Q: The target is a surface-adhesin protein E-like domain-containing protein from Ramlibacter, and the binder is an 80-residue minibinder.

Target sequence: MRLRALLHAAALAVAASALPAQADDWVSYGQSENGSYYFDRATLRTDGDRKRVWRLFALKAPRGDGVQSGKALIEFNCKAETFRYLRTMYYSGPMGQGRYVGGAKEQSTEPVGPGTMIGELARRVC

Starting design: MIRDEEFFDRADRKILEWSRLLDRFARVTGNRAEAARLKQELSDFFMRLFSPDTEEELEAVRAELAEKTRFYRDLRRRLA

Predicted starting complex, target first:
């Protein structure tokens, strides 16, 4: 937030807060040898059989391509037991921090596999 | 969820540029804490930007994107 047009901001205006912001609510749902997995409970949305939620993975160490964490918007079809990534964003630091490395667009629908981290997330949100 | 792939593509490019600008801001000013704070803000904004469900939500994120565009344009000028 910049107030360069204003003199010394003894009383900063809060006008820039007109847009609502949801608080993060990252809930751990598992760990693997390579890292930890969280979903943002505040972003969970339901539309019939479909559930949509932001998921974060946080690697213990950066990958060779520089990625250490990522956020993905995942849509589940709880009745069909399928999922797809709608958007993915990759970061160079832990927990969605650091430099934005790049993103991915919507991916194909896939079945939720048994014994997978995506399956564990499905159990939590479906 | 409303999908506008051209809007997404433009937003993604802007945010990549802004992330790079924040690296430069940290190098030039030495203020790594503020650069980290702003990077976190962008990371959280991405989540809102890519998930609007209604026309009202889409308009809100478009307005926020416009405001951030002005903010980062101004930051770039100061670092020029």
């Amino acid at each position: 937030m910049r107030l360069r047009a204003l003199l010394h901001a003894a009383a900063l205006a809060v006008a820039a807060s007109a847009l609502p912001a949801q608080a993060d609510d990252w809930v751990s749902y598992g760990q693997s040898e390579n890292g930890s997995y969280y979903f943002d409970r505040a972003t969970l949305r339901t539309d019939g059989d479909r559930k949509r939620v932001w998921r974060l993975f946080a690697l213990k160490a950066p990958r060779g391509d520089g990625v250490q964490s990522g956020k993905a918007l995942i849509e589940f079809n709880c009745k069909a037991e399928t999922f797809r990534y709608l958007r993915t964003m990759y970061y160079s630091g832990p927990m969605g921090q650091g430099r934005y490395v790049g993103g991915a667009k919507e991916q194909s629908t896939e079945p939720v596999g048994p014994g997978t981290m995506i399956g564990e997330l499905a159990r939590r949100v479906c | 969820m409303i999908r506008d792939e051209e809007f997404f593509d433009r937003a993604d490019r802007k945010i990549l540029e802004w992330s790079r600008l924040l690296d430069r801001f940290a190098r030039v000013t030495g203020n790594r804490a503020e650069a980290a704070r702003l990077k976190q803000e962008l990371s959280d904004f991405f989540m809102r930007l890519f998930s609007p469900d209604t026309e009202e939500e889409l308009e809100a994120v478009r307005a926020e994107l416009a405001e951030k565009t002005r903010f980062y344009r101004d930051l770039r000028r100061r670092l020029a």

How does this design sit on the target?

A: Everything said here about structure and binding comes from computed predictions, not measurements. The binder lays two helices against the target's strands and neighboring loops. On helix 1, D12, L16 and S19 meet target Y100, while E5, D9 and D23 form salt bridges with target R87, K105 and R99, respectively. Helix 2 places S43, F46, M47 and F50 against a surface that includes target W54, K71, M89 and Y91. The binder's loop residues M1, S51 and D53 gather around target R52.

Q: The first step is M1W+D12Y, at the N-terminus and in helix 1. What happens?

A: The modelled interaction gets much weaker. Binder M1 originally rests on target R52 and L86, and binder D12 hydrogen-bonds to target Y100. With both replaced by bulky aromatics, the binder cannot be placed reliably. Crowding is plausible, but neither substitution can be blamed individually.

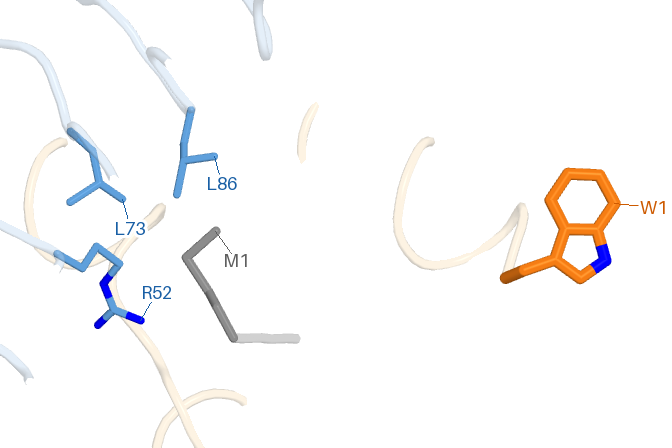
M1W laid onto the earlier pose, with the old side chain gray, the new one orange, and target R52, L73 and L86 blue. Each close-up shows one of several predicted models, with close polar atoms joined by dashes; the description keeps to bonds found in a majority of the models.

Q: What about S43E, in helix 2?

A: It is predicted to be very harmful. The serine hydrogen-bonds to target K71, Y91 and the backbone of G96. Glutamate keeps the Y91 bond and forms a salt bridge with K71, but loses G96. The binder shifts, breaking its salt bridges from E5 to target R87 and from D44 to target K71. The longer side chain apparently fits poorly despite its complementary charge.

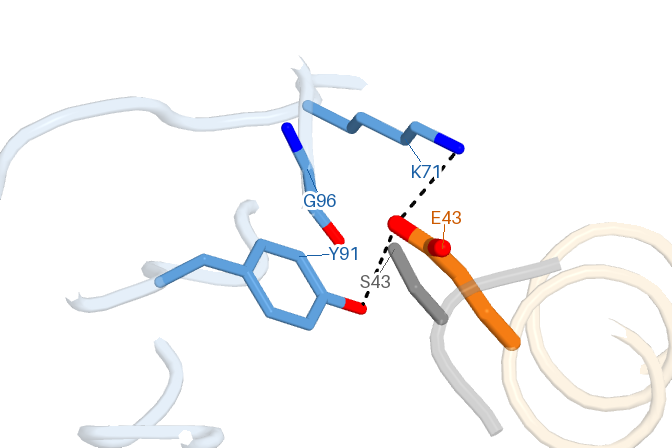
S43E with target K71, Y91 and G96.

Q: How does D12E+K39E fare, with one substitution in each helix?

A: The pair is predicted to be harmless, with no gain, so the starting design stays. Binder E12 keeps the aspartate's hydrogen bond and packing with target Y100. Binder E39 rests against target G98, which the lysine only grazes. Together, the longer acid and the charge reversal seem easily accommodated.

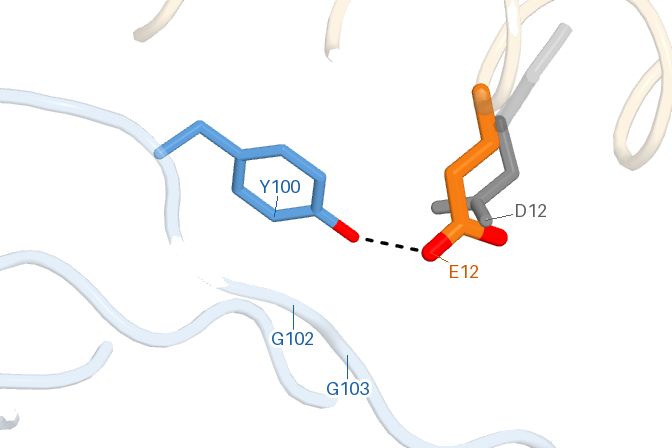
D12E with target Y100, G102 and G103.

Q: And S43W on the starting design?

A: That is computed to be highly unfavorable. Tryptophan loses the serine's hydrogen bonds and merely brushes target D24 and W54. The binder moves, and its D12 no longer bonds to target Y100. The ring probably cannot fit where the small hydroxyl sits.

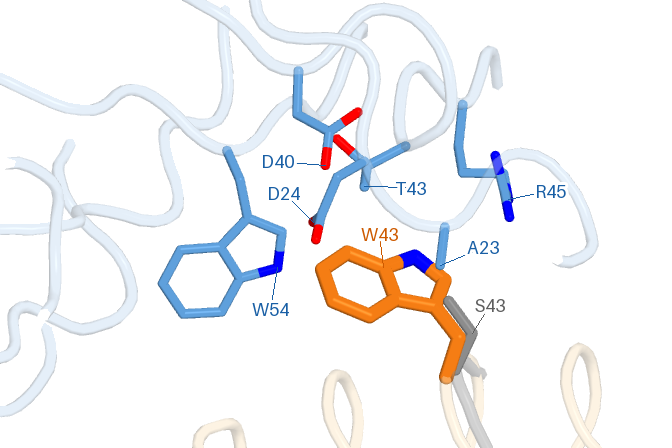
S43W with target D24, D40 and W54, the old binder laid onto the new pose.

Q: What does D9M+F46R do across the two helices?

A: It makes the modelled interaction far weaker, and no dependable pose emerges. Methionine cannot form binder D9's salt bridge with target K105, and arginine puts a charge where binder F46 lies against target M89 and Y100. Either change could be responsible.

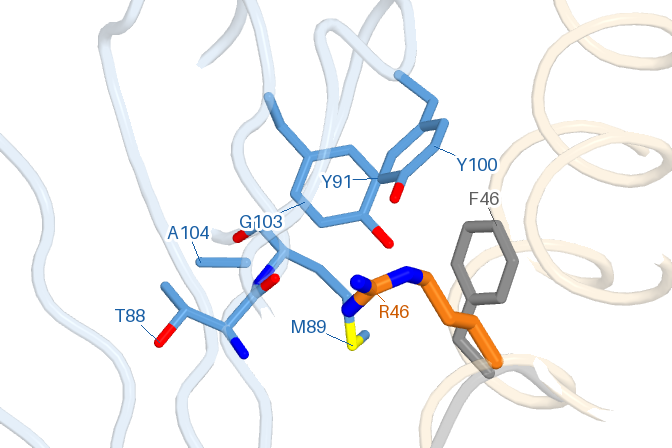
F46R laid onto the earlier pose, near target M89, Y91 and Y100.

Q: What comes of M1V, at the N-terminus?

A: The modelled interaction gets stronger, and this becomes the best design so far. The shorter, branched valine keeps methionine's contact with target R52 but gives up L86. The pose adjusts so that binder S19 packs against target Y100, while binder S51 loses its backbone hydrogen bond to target R52. The benefit may come from this resettling, though the contacts give no clear explanation.

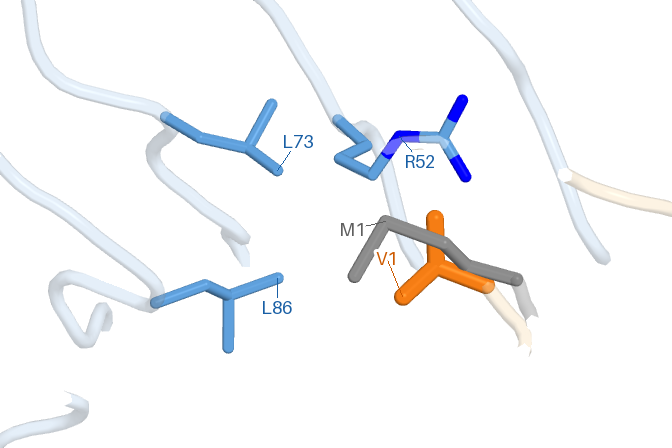
M1V with target R52, L73 and L86.

Q: With V1 carried forward, how does K39L+F46Q in helix 2 turn out?

A: It is predicted to be helpful, and both substitutions join M1V in the best design so far. Binder L39 lies against target G98, as the lysine does by this stage. Binder Q46 preserves phenylalanine's packing with target M89 and Y100 and adds a hydrogen bond to Y91. Elsewhere, binder R3 gains a bond to the backbone of target L86. An amide seems suited to this partly polar patch, but the credit belongs to the pair.

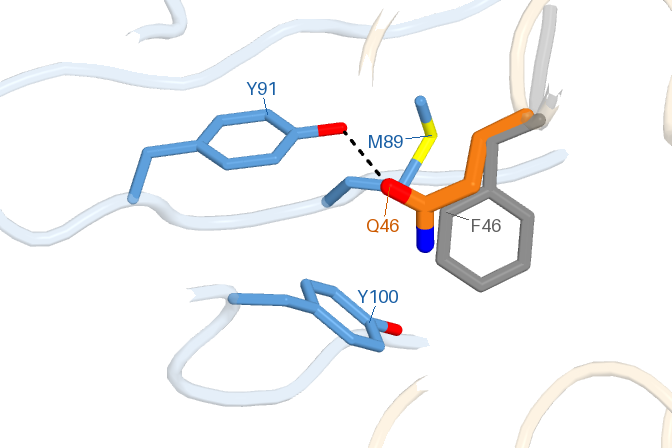
F46Q with target M89, Y91 and Y100.

Q: How does S43W behave in this new background?

A: The substitution is predicted to be severely harmful here too. Tryptophan reaches target Y91 and Y100 and bonds to the backbone of G98, but the serine's hydrogen bonds are gone. The binder shifts, pulling its S19 off target Y100 and its L39 off target G98. New local contacts apparently cannot repay that displacement.

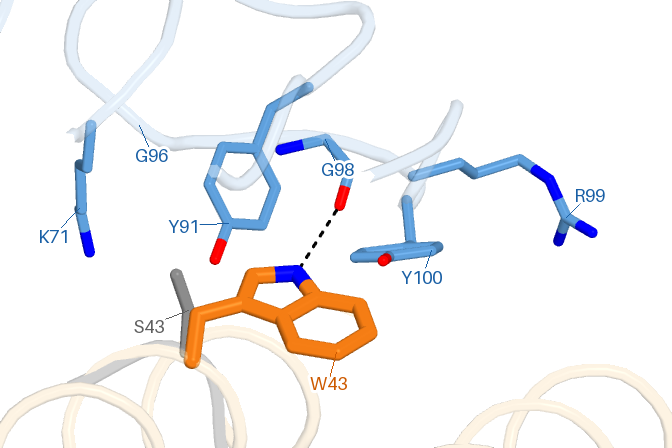
S43W with target K71, Y91, G98 and Y100, the old binder laid onto the new pose.

Q: What is the result of D44N+M47Y, both in helix 2?

A: The modelled interaction gets weaker. Binder N44 removes a negative charge near target D24 but makes no lasting contact. Binder M47 nestles among target W26, D40, W54 and K71. Tyrosine keeps these neighbors, adds target T43 and hydrogen-bonds to D40, but loses the bond from its own backbone to W54. Flexible methionine may fit better than a rigid ring, although N44 could also contribute.

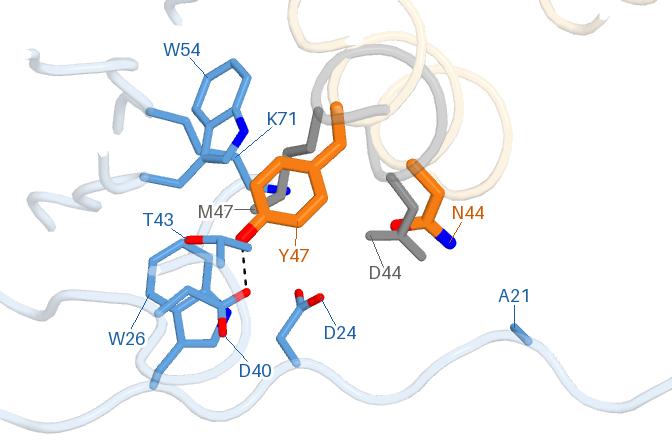
D44N+M47Y with target D24, W26, D40, T43, W54 and K71.

Q: And D44V+Q46M, along the same helix?

A: The modelled interaction is essentially unchanged, so neither is kept. Binder V44 removes the like charge near target D24 and only skims K71. Binder M46 packs against target M89, Y91 and Y100 without glutamine's hydrogen bond. Binder R3 gains a salt bridge with target E106, while binder D9 loses one it has acquired with target R87. Gains and losses may cancel, and the glutamine's bond looks dispensable in this combination.

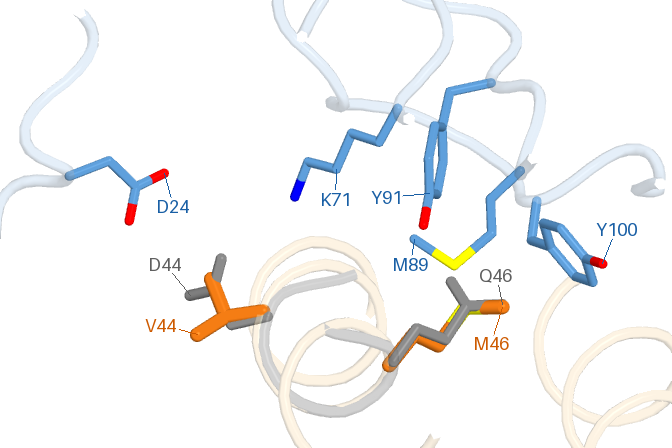
D44V+Q46M with target D24, K71, M89, Y91 and Y100.

Q: What about Q46W alone?

A: This step is computed to be strongly unfavorable. Tryptophan touches target R87 and M89 but gives up glutamine's contacts with Y91 and Y100. Binder R3 also loses its bond to target L86, and binder D9 its salt bridge with target R87. Since phenylalanine, glutamine and methionine all fit here, the double ring is probably too large.

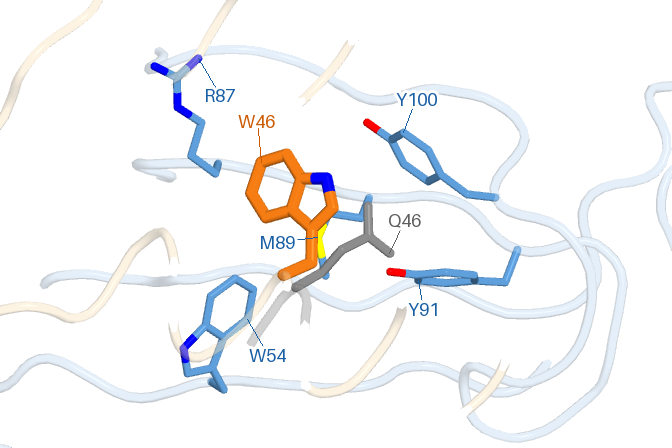
Q46W with target R87, M89, Y91 and Y100.

Q: D44Y+F50Y puts two tyrosines on helix 2. What follows?

A: They are predicted to be harmless but no help, and are not carried forward. Binder Y44 replaces the like-charge pairing with target D24 by a hydrogen bond and packing. Binder Y50 covers target W54, R87 and M89 just as phenylalanine does. The contacts do not explain why the seemingly better match at 44 brings no gain.

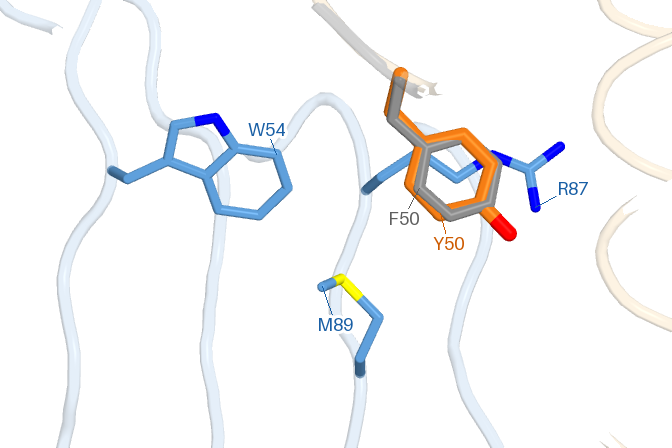
F50Y with target W54, R87 and M89.

Q: How about L16F+D23N, in helix 1?

A: The computed effect is neutral, leaving the best design so far in place. Binder F16 keeps leucine's contact with target Y100 and extends to V101. Binder N23 loses the aspartate's salt bridge with target R99 and scarcely reaches it. Added packing may offset the lost charge pair, or both may matter little.

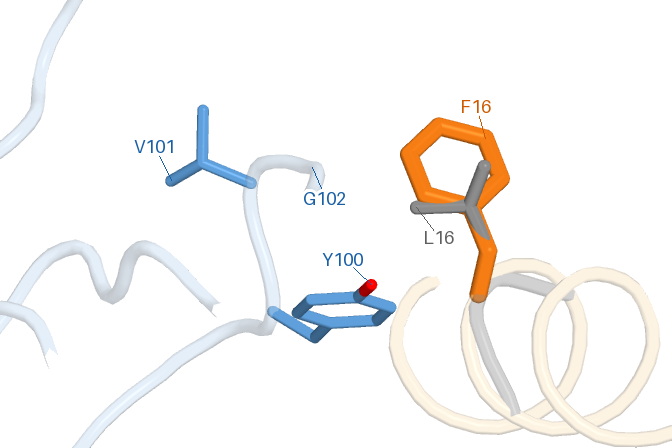
L16F with target Y100, V101 and G102.

Q: What does S43R do?

A: The modelled interaction becomes far weaker, with no trustworthy placement of the binder. Arginine would bring a long, positive side chain to where serine bonds with target K71, Y91 and G96. Repulsion from K71 is possible, but size is the simpler inference, because glutamate and tryptophan also fare badly.

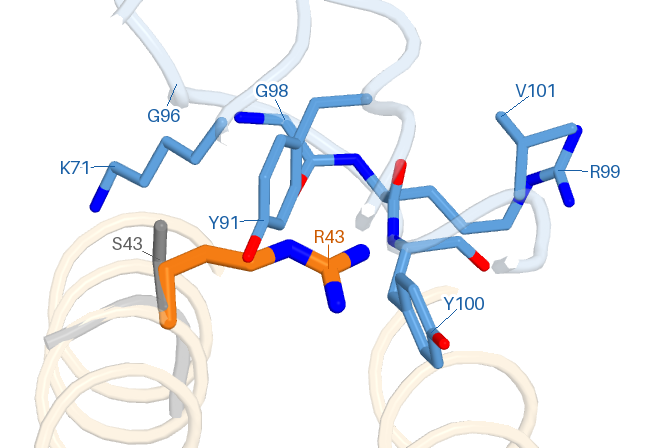
S43R laid onto the earlier pose, near target K71, Y91 and G96.

Q: And D9P+M47I, one in each helix?

A: That combination is predicted to be very harmful. Binder P9 loses the aspartate's salt bridges with target R87 and K105, and proline tends to disrupt helices. Binder I47 still touches target W54 and K71, but lacks methionine's reach to W26 and D40 and its backbone bond to W54. Both substitutions are plausible causes.

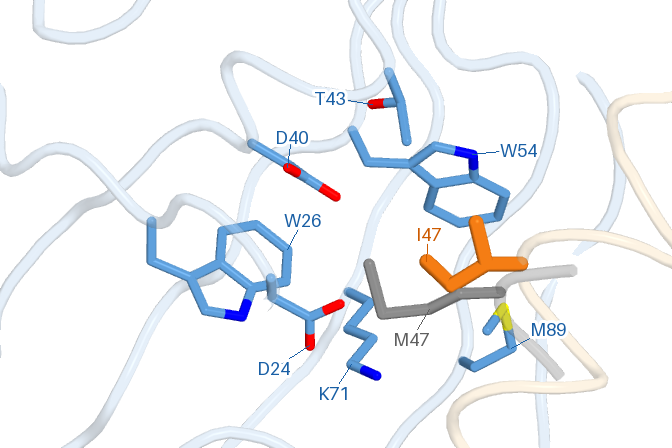
M47I with target W26, D40, W54 and K71.

Q: What happens when two earlier substitutions are combined as L16F+F50Y?

A: The modelled interaction holds about steady, and the pair is not adopted. Binder F16 again adds target V101 to its Y100 contact, and binder Y50 keeps phenylalanine's partners, target W54, R87 and M89. Both sites appear to have room for a slightly larger side chain.

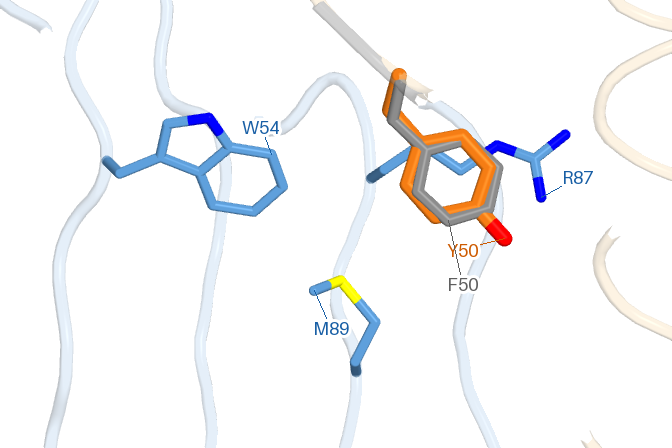
F50Y with target W54, R87 and M89, the old binder laid onto the new pose.

Q: How does L39V+Q46R fare in helix 2?

A: It is computed to be highly unfavorable, and the binder has no reliable pose. Valine shortens the side chain resting on target G98, while arginine replaces the glutamine that meets target M89, Y91 and Y100. Both variants with arginine at 46 fare very poorly, which casts suspicion on it, although it never appears alone.

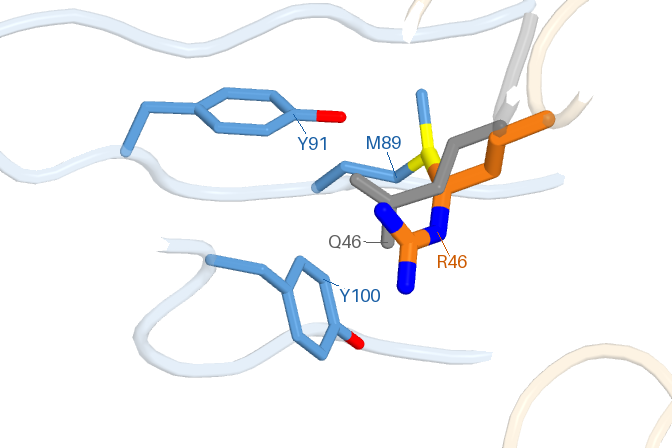
Q46R with target M89, Y91 and Y100.

Q: Which design is best overall?

A: The one carrying M1V+K39L+F46Q, whose modelled interaction is much stronger than the starting design's and whose interface is predicted with confidence.

Final design: VIRDEEFFDRADRKILEWSRLLDRFARVTGNRAEAARLLQELSDFQMRLFSPDTEEELEAVRAELAEKTRFYRDLRRRLA

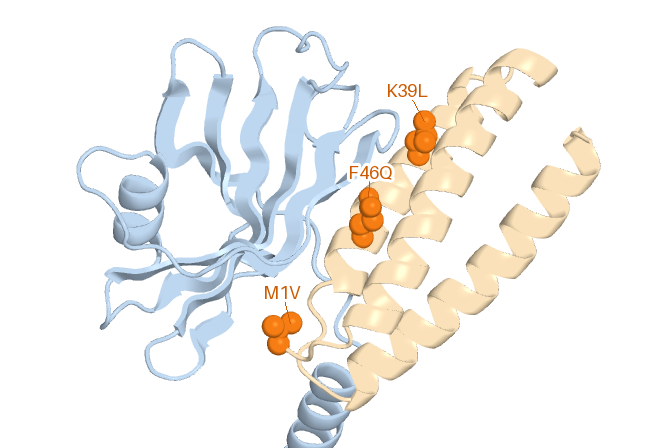
The whole final complex, with the target pale blue, the binder pale orange and the side chains that differ from the start as orange spheres.

Q: What does this target want from a binder?

A: The predictions favor a closely fitted helix 2. That means a small serine at binder position 43, bonding to target K71, Y91 and G96, and an uncharged, moderately sized residue such as glutamine or methionine at 46, against target M89, Y91 and Y100. They also favor keeping methionine at 47, beside target W26 and W54, though that evidence comes from paired substitutions. Phenylalanine or tyrosine serves at 50.

Around this core, the predictions prefer valine to methionine at binder position 1, and favor leucine at 39 together with Q46. Helix 1 stays against target Y100, with its acids facing target R87 and K105. Binder positions 12, 16, 23 and 44 accept some variation. The changes to avoid are long or bulky residues at 43, tryptophan at 46 and, less certainly, arginine at 46 or proline at 9.